Shaping a minibinder for a plant glutaredoxin

A methionine flanked by cysteines marks the binding site on this target, a glutaredoxin domain-containing protein from Pentapetalae. The site is mostly helical, with loops alongside.

Target: MDRVKDLASKKAAVIFTKSSCCMCHSIKALFYDLGASPAIHEVDHDADMEWALRRLGCNPAVPAVFVGGKYIGSAKDVISLHVDGSLKQKLIEARAIWF

Starting minibinder, 91 residues: GPLSPADRARILAEAKEMLDTMIHILKMAVEEGKSERAARNATRIHLRHAMHFPRIFRALKALAKEEIGGKDGRYAREILEIREEVEAEAQ

Modelled complex:
């Protein structure tokens, strides 16, 4: 049973984070600015979860961002999607935000 | 001093990753015709949150200054300008 996939599938937007990660805070802020309320899973003291993220190919392991149950990338990937306009579209399609 | 070699390496690595990300999205706006407003907004968000990590914030400035003479100098200058704006807003 893959706990990361289970958690990622329960909400339209899900972010795995560490409190010491500056980019994680920026990504959370971006999602709130877009009107999303992602589920936040802090892995600060959860080495098994961090390993699970790495085994899924999340590199770096945090932030790991899932929209509609699908991994869409880490900080650089997500911000690039935002700038090219496709992040908002993915959030609408997953019903993480509305219009 | 009070900062371990591992902590110094982590701070520098995160500052470099943030700088590379900001350069990348500003390039998307200028060189690929993507949204300049979105790129600048994301840059501001990142810099605003980096202020809560003072050592990363200082390392970003130093790394951006080093890049001014490099191939991405125009983007490094823009990042430094936005950094000043964000810092001034916090006054």
């Amino acid at each position: 049973m893959d706990r990361v996939k289970d958690l990622a599938s329960k909400k339209a937007a899900v972010i795995f984070t560490k409190s010491s990660c500056c980019m994680c805070h920026s990504i959370k802020a971006l999602f709130y600015d877009l009107g999303a309320s992602p589920a936040i899973h802090e892995v600060d003291h959860d080495a098994d979860m961090e390993w699970a993220l790495r085994r899924l190919g999340c590199n770096p392991a945090v932030p790991a961002v899932f929209v509609g149950g699908k991994y869409i990338g880490s900080a650089k990937d997500v911000i690039s999607l935002h700038v090219d306009g496709s992040l908002k579209q993915k959030l609408i399609e997953a019903r993480a935000i509305w219009f | 001093g009070p900062l371990s070699p591992a902590d110094r390496a982590r701070i520098l690595a995160e500052a470099k990753e943030m700088l590379d990300t900001m350069i990348h999205i500003l390039k998307m706006a200028v060189e690929e015709g993507k949204s300049e407003r979105a790129a600048r907004n994301a840059t501001r968000i990142h810099l605003r949150h980096a202020m809560h990590f003072p050592r990363i914030f200082r390392a970003l400035k130093a790394l951006a200054k080093e890049e001014i003479g490099g191939k991405d100098g125009r983007y490094a200058r823009e990042i430094l300008e936005i950094r000043e704006e964000v810092e001034a807003e916090a006054q």

All structures and binding effects here are computed rather than measured, and may be mistaken. Each mutant is made from the best design so far, called the parent. Residues belong to the binder unless marked as the target's.

How should T21E+K34F rank against the parent?

Prediction: Far below it. In the parent, T21 on helix 1 rests against target M23, K76 and I79, while loop residue K34 meets target D84. The mutant has no reliable bound arrangement. Burying a glutamate or removing a positive charge beside an aspartate could each be costly.

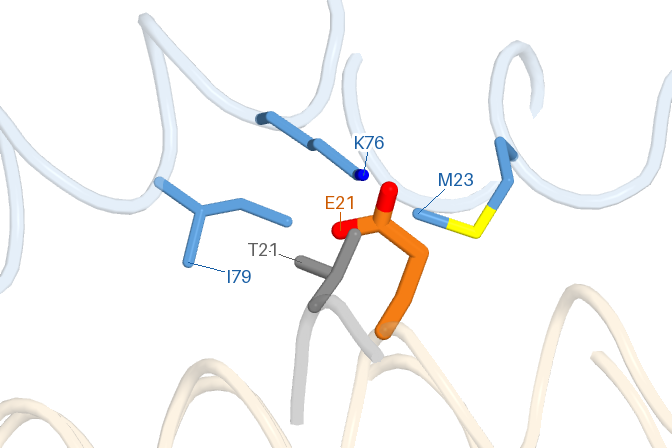
T21E, with the old side chain gray, the new one orange, and target M23, K76 and I79 blue. Only one of the repeated predictions is pictured each time, with dashes for its possible hydrogen bonds; the text counts only contacts that most of the models share.

Where does A39L+A50V land relative to the parent?

Prediction: Far below it. On helix 2, A39 sits against target V83 and A50 grazes target C22. The mutant cannot be placed with confidence, perhaps because larger side chains hold this helix away.

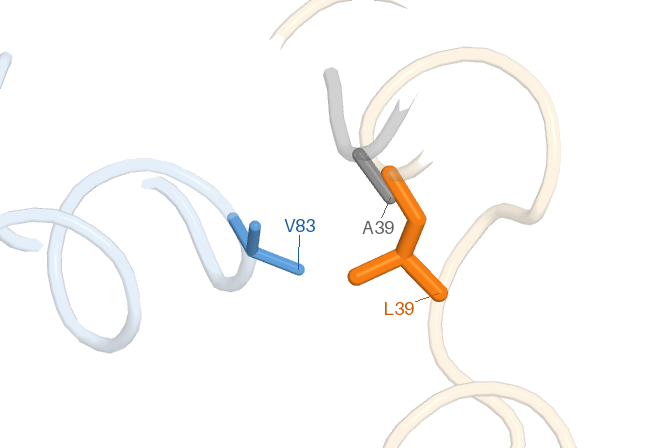
A39L beside target V83.

Would the binder bind better or worse after E17W+A64I?

Prediction: Better. E17 on helix 1 hardly reaches target P60, whereas W17 spreads across target M23, P60, P63 and A75. D20 also gains a salt bridge to target K76. Position 64 on helix 3 makes no lasting contact either way, so the broad ring covering a nonpolar patch is the likelier cause. This mutant becomes the parent.

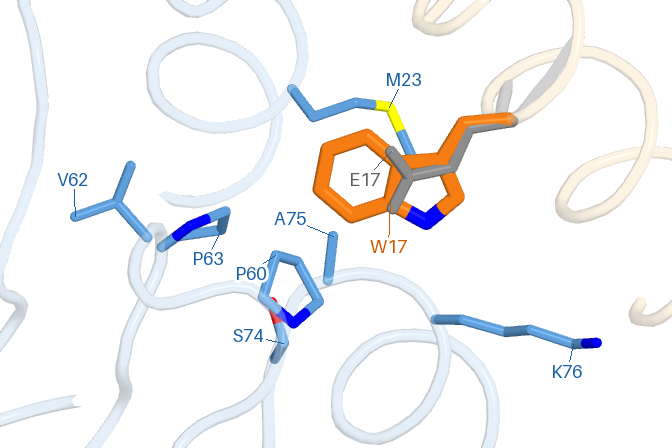
E17W among target M23, P60, P63 and A75.

How does M28L+S35F alter the interaction?

Prediction: It is greatly diminished. L28 on helix 1 meets target S80 and V83, as M28 does. In the loop, F35 lies against target V83 and D84, where serine only brushes the valine. K34 loses target D84, and helix 2 contacts shift. The ring may unsettle the fit, but the contacts do not explain so large a drop.

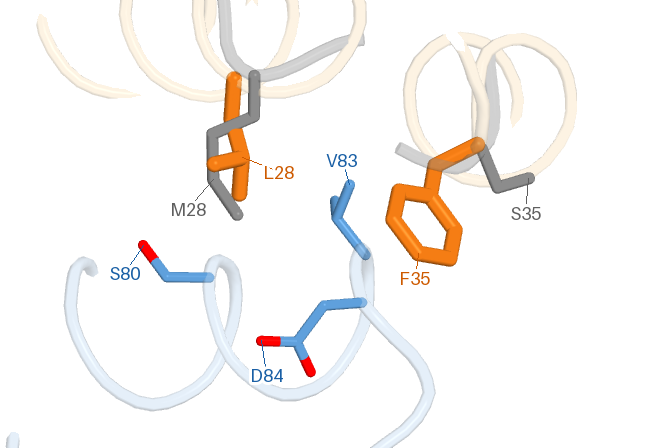
M28L+S35F near target S80, V83 and D84.

How should M28A+I56L rank against the parent?

Prediction: Far below it. Alanine gives up the contacts of M28 with target S80 and V83. On helix 3, L56 meets target C22 more fully than isoleucine does, apparently without making up for the lost reach.

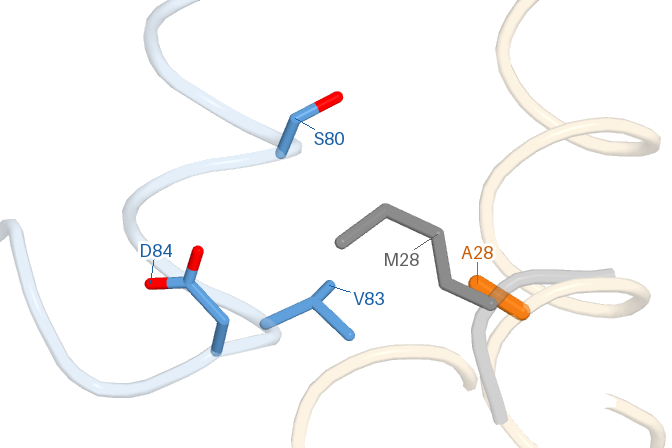
M28A opposite target S80, V83 and D84.

Where does T21V+N41H land?

Prediction: Above the parent. V21 keeps target M23 and K76 and adds target I79, plausibly because a methyl suits these surroundings better than a hydroxyl. On helix 2, N41 only skims target D33, while H41 hydrogen-bonds to target D33 and H82. S35 also gains a backbone-to-backbone hydrogen bond with target V83. Either mutation could be responsible, and both carry forward.

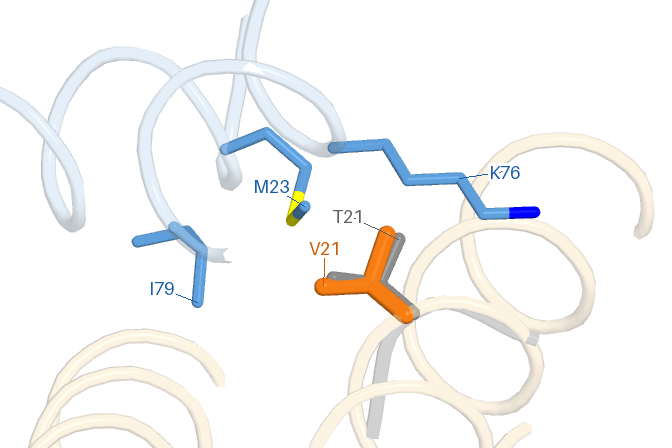
T21V beside target M23, K76 and I79.

Would binding be better or worse after H24Y+I25F?

Prediction: Much worse. These helix 1 positions keep their partners: target K76 and S80 for Y24, target I79 and V83 for F25. However, the D20 salt bridge breaks and V21 loses target I79, suggesting that the added bulk displaces the helix.

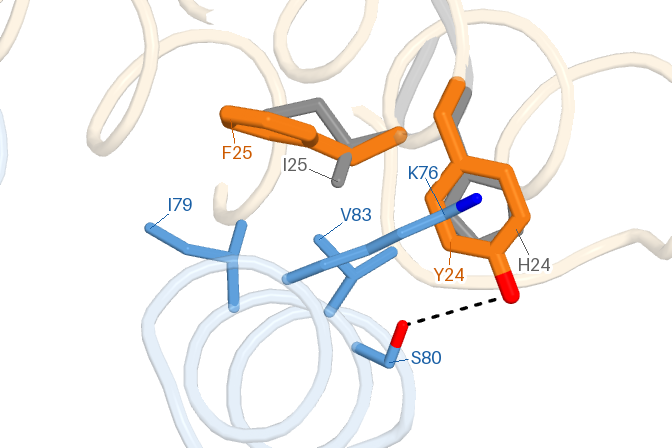
H24Y+I25F with target K76, I79, S80 and V83.

What does E14D+I45V do to the interaction?

Prediction: It weakens it. E14 on helix 1 hydrogen-bonds to the backbone of target C22 and M23, which aspartate seems too short to reach. On helix 2, I45 covers target S26, A29 and L30, but valine retains only the serine. The bonds from S35 to target V83 and from H41 to target H82 also disappear.

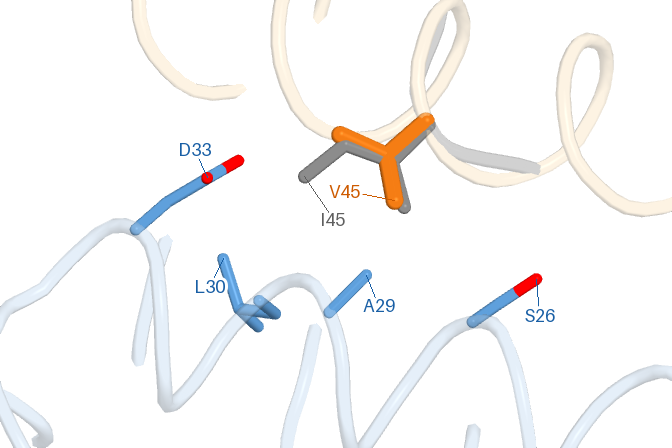
I45V facing target S26, A29, L30 and D33.

How should K34M+H49R rank against the parent?

Prediction: Far below it. The parent's K34 lies along target V83 and D84, and H49 on helix 2 touches target H25. With no dependable model of the mutant complex, the lost lysine charge and the long arginine are only suspects.

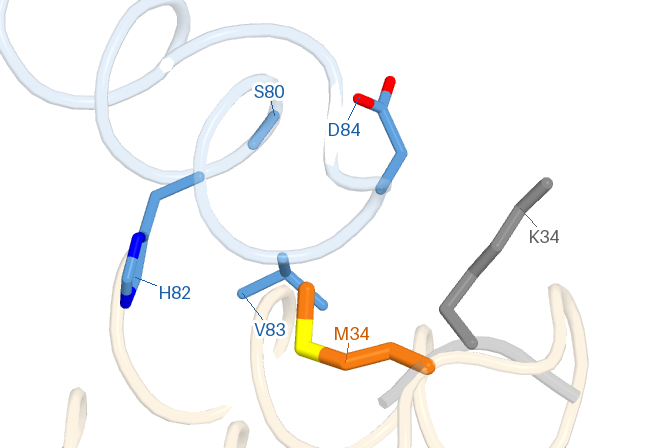
K34M laid onto the parent's pose, near target S80, H82, V83 and D84.

Where does H24Q+I25W land?

Prediction: Far below the parent. Q24 loses the histidine's hydrogen bond to target S80 and scarcely meets target K76. W25 keeps target I79 and V83 and adds target M23, but E14 lets go of target C22 and M23. As with phenylalanine, a large ring here may push helix 1 out of place.

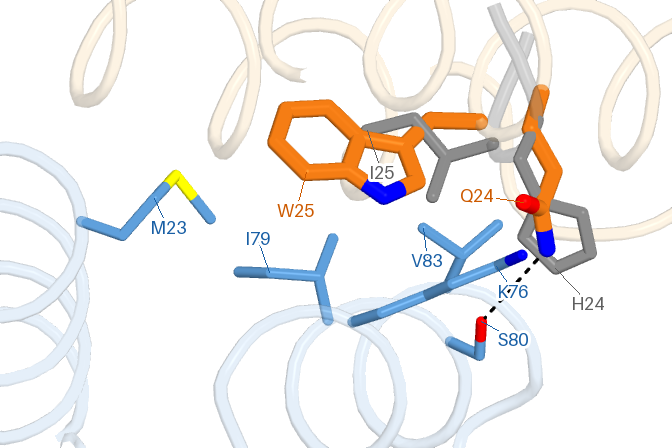
H24Q+I25W with target M23, K76, I79, S80 and V83.

Would binding be better or worse after H24Q+S35M?

Prediction: Much worse. This time Q24 keeps the histidine's partners, hydrogen-bonding to both target K76 and S80, and M35 preserves the backbone bond to target V83. A38 slips off that valine, but the contacts leave the size of the loss unexplained.

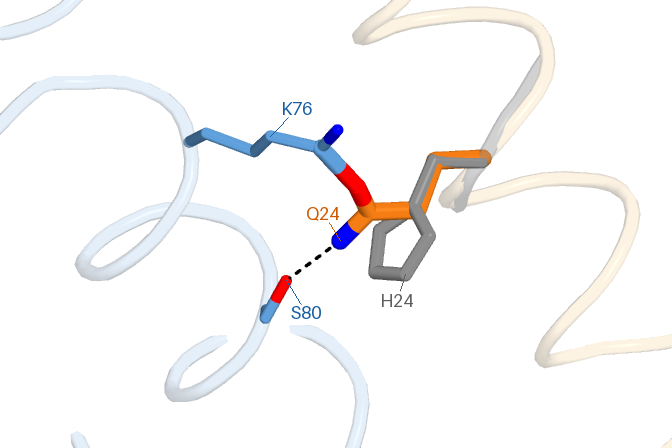
H24Q beside target K76 and S80.

How does A38E+I56M alter the interaction?

Prediction: It is diminished. A38 on helix 2 touches target H82 and V83, whereas glutamate leaves the valine and hydrogen-bonds to the histidine. H41 loses its own bond to that histidine, possibly through competition, and S35 loses its backbone bond. Closer contact between M56 and target C22 does not appear to compensate.

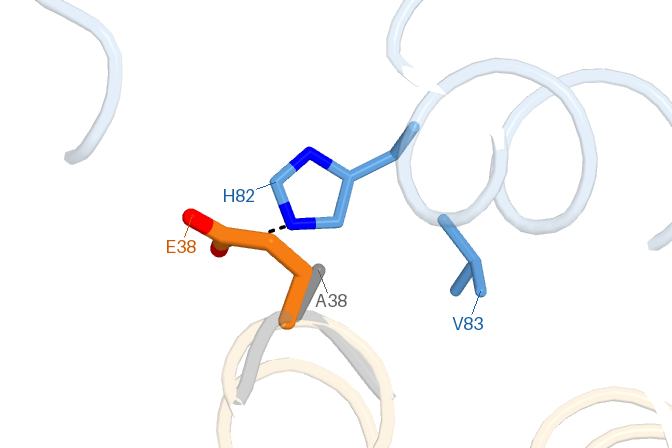
A38E next to target H82 and V83.

How should M28I+A42M rank against the parent?

Prediction: Far below it. I28 keeps target V83 but loses target S80. On helix 2, A42 touches only target I79, while methionine extends to target S26 and L30 too. H41 loses its bond to target H82. Shorter reach at 28 or crowding at 42 could account for the drop.

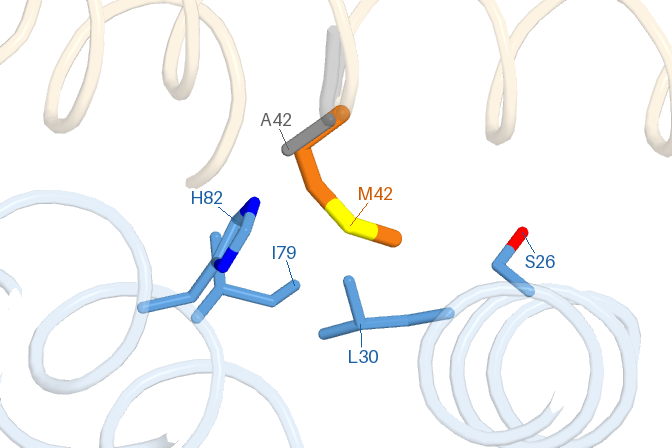
A42M among target S26, L30, I79 and H82.

Where does V21R+F53Y land?

Prediction: Far below the parent. V21 nestles among target M23, K76 and I79, and loop residue F53 leans on target S20, C22 and H25. The mutant's placement is uncertain. As with glutamate, a charge at 21 may be poorly tolerated, though the tyrosine hydroxyl could also matter.

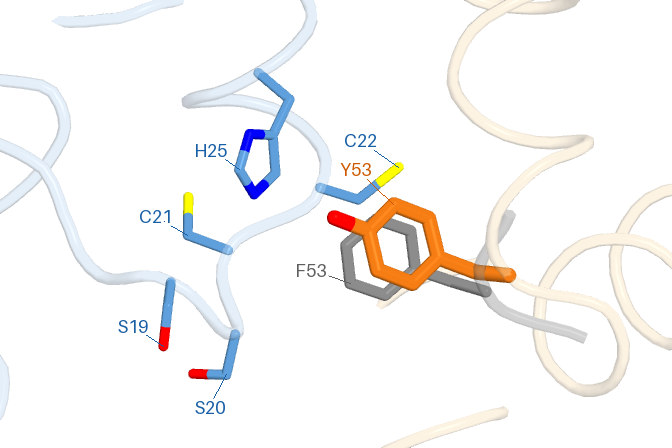
F53Y near target S20, C22 and H25.

Would binding be better or worse after E14R+A39W?

Prediction: Much worse. No trustworthy complex emerges. Arginine probably cannot replace the hydrogen bonds from E14 to the backbone of target C22 and M23. Tryptophan, like leucine, may be too large where A39 meets target V83.

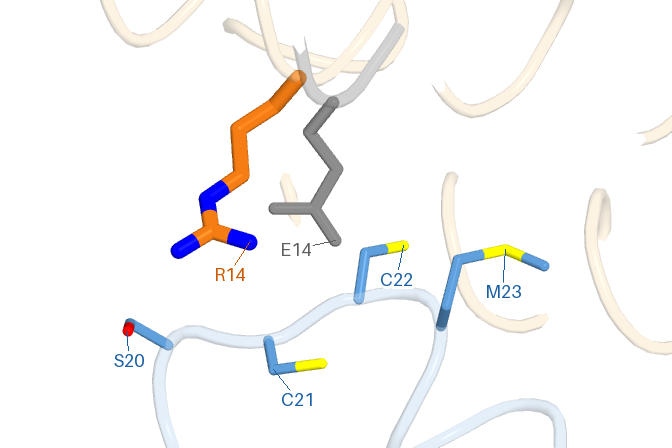
E14R beside target S20, C21, C22 and M23.

What does I25A+H49V do to the interaction?

Prediction: It enhances it. I25 presses on target I79 and V83, which alanine only brushes, and A38 also loses target V83. V49 keeps the histidine's contact with target H25 and adds target S26. Smaller side chains may let the helices settle more comfortably, though neither mutation is tested alone. Both are kept.

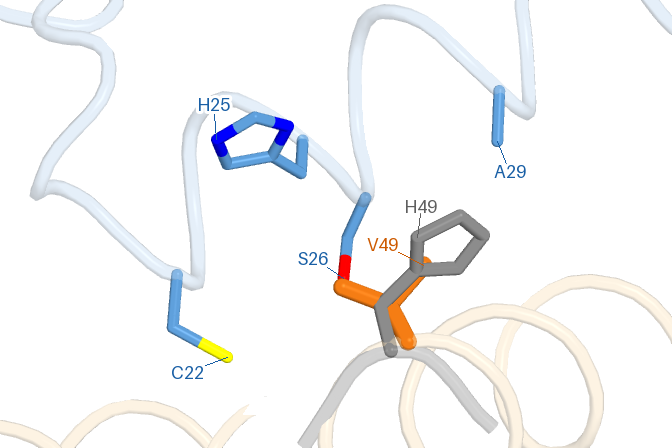
H49V facing target C22, H25, S26 and A29.

The best design overall carries E17W+T21V+I25A+N41H+H49V+A64I. It is predicted to bind far better than the start, with a confidently modelled interface.

Final sequence: GPLSPADRARILAEAKWMLDVMIHALKMAVEEGKSERAARHATRIHLRVAMHFPRIFRALKALIKEEIGGKDGRYAREILEIREEVEAEAQ

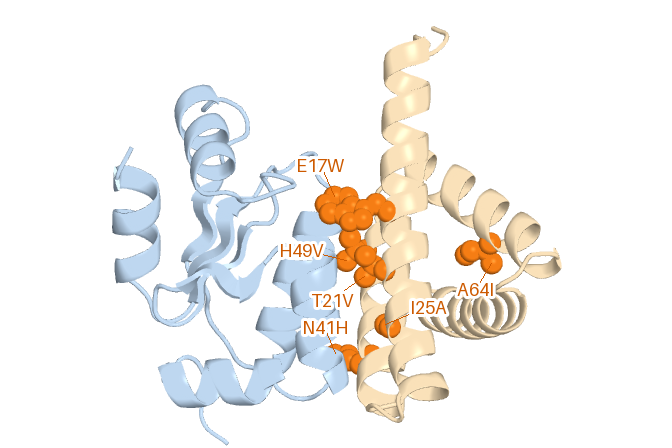
The whole final complex, with the target pale blue, the binder pale orange and side chains that differ from the start as orange spheres.

What does this target want from a binder?

Because the mutations come in pairs, preferences at single positions are inferences. On helix 1, the predictions favor a broad aromatic at 17 over target M23, P60 and P63, a compact nonpolar residue at 21 and a small one at 25. M18 covers target C22 and M23, D20 pairs with target K76, H24 hydrogen-bonds to target S80, and the long, flexible M28 spans target S80 and V83.

Further along, they favor keeping K34 and S35 by target V83, alanines at 38, 39 and 42, and a histidine at 41 linking target D33 and H82. Nonpolar I45, V49 and F53 line the target helix running from C22 to L30, supported by H46 and a salt bridge from R48 to target D33.

The predictions disfavor charge at 21, large rings at 25, bulk at 39 or 42, and replacing H24, M28 or K34. Mutants that replace E14 also rank lower, although it is not among the final design's main contacts. Extra contact at one position is no assurance of stronger predicted binding, especially when hydrogen bonds elsewhere are lost.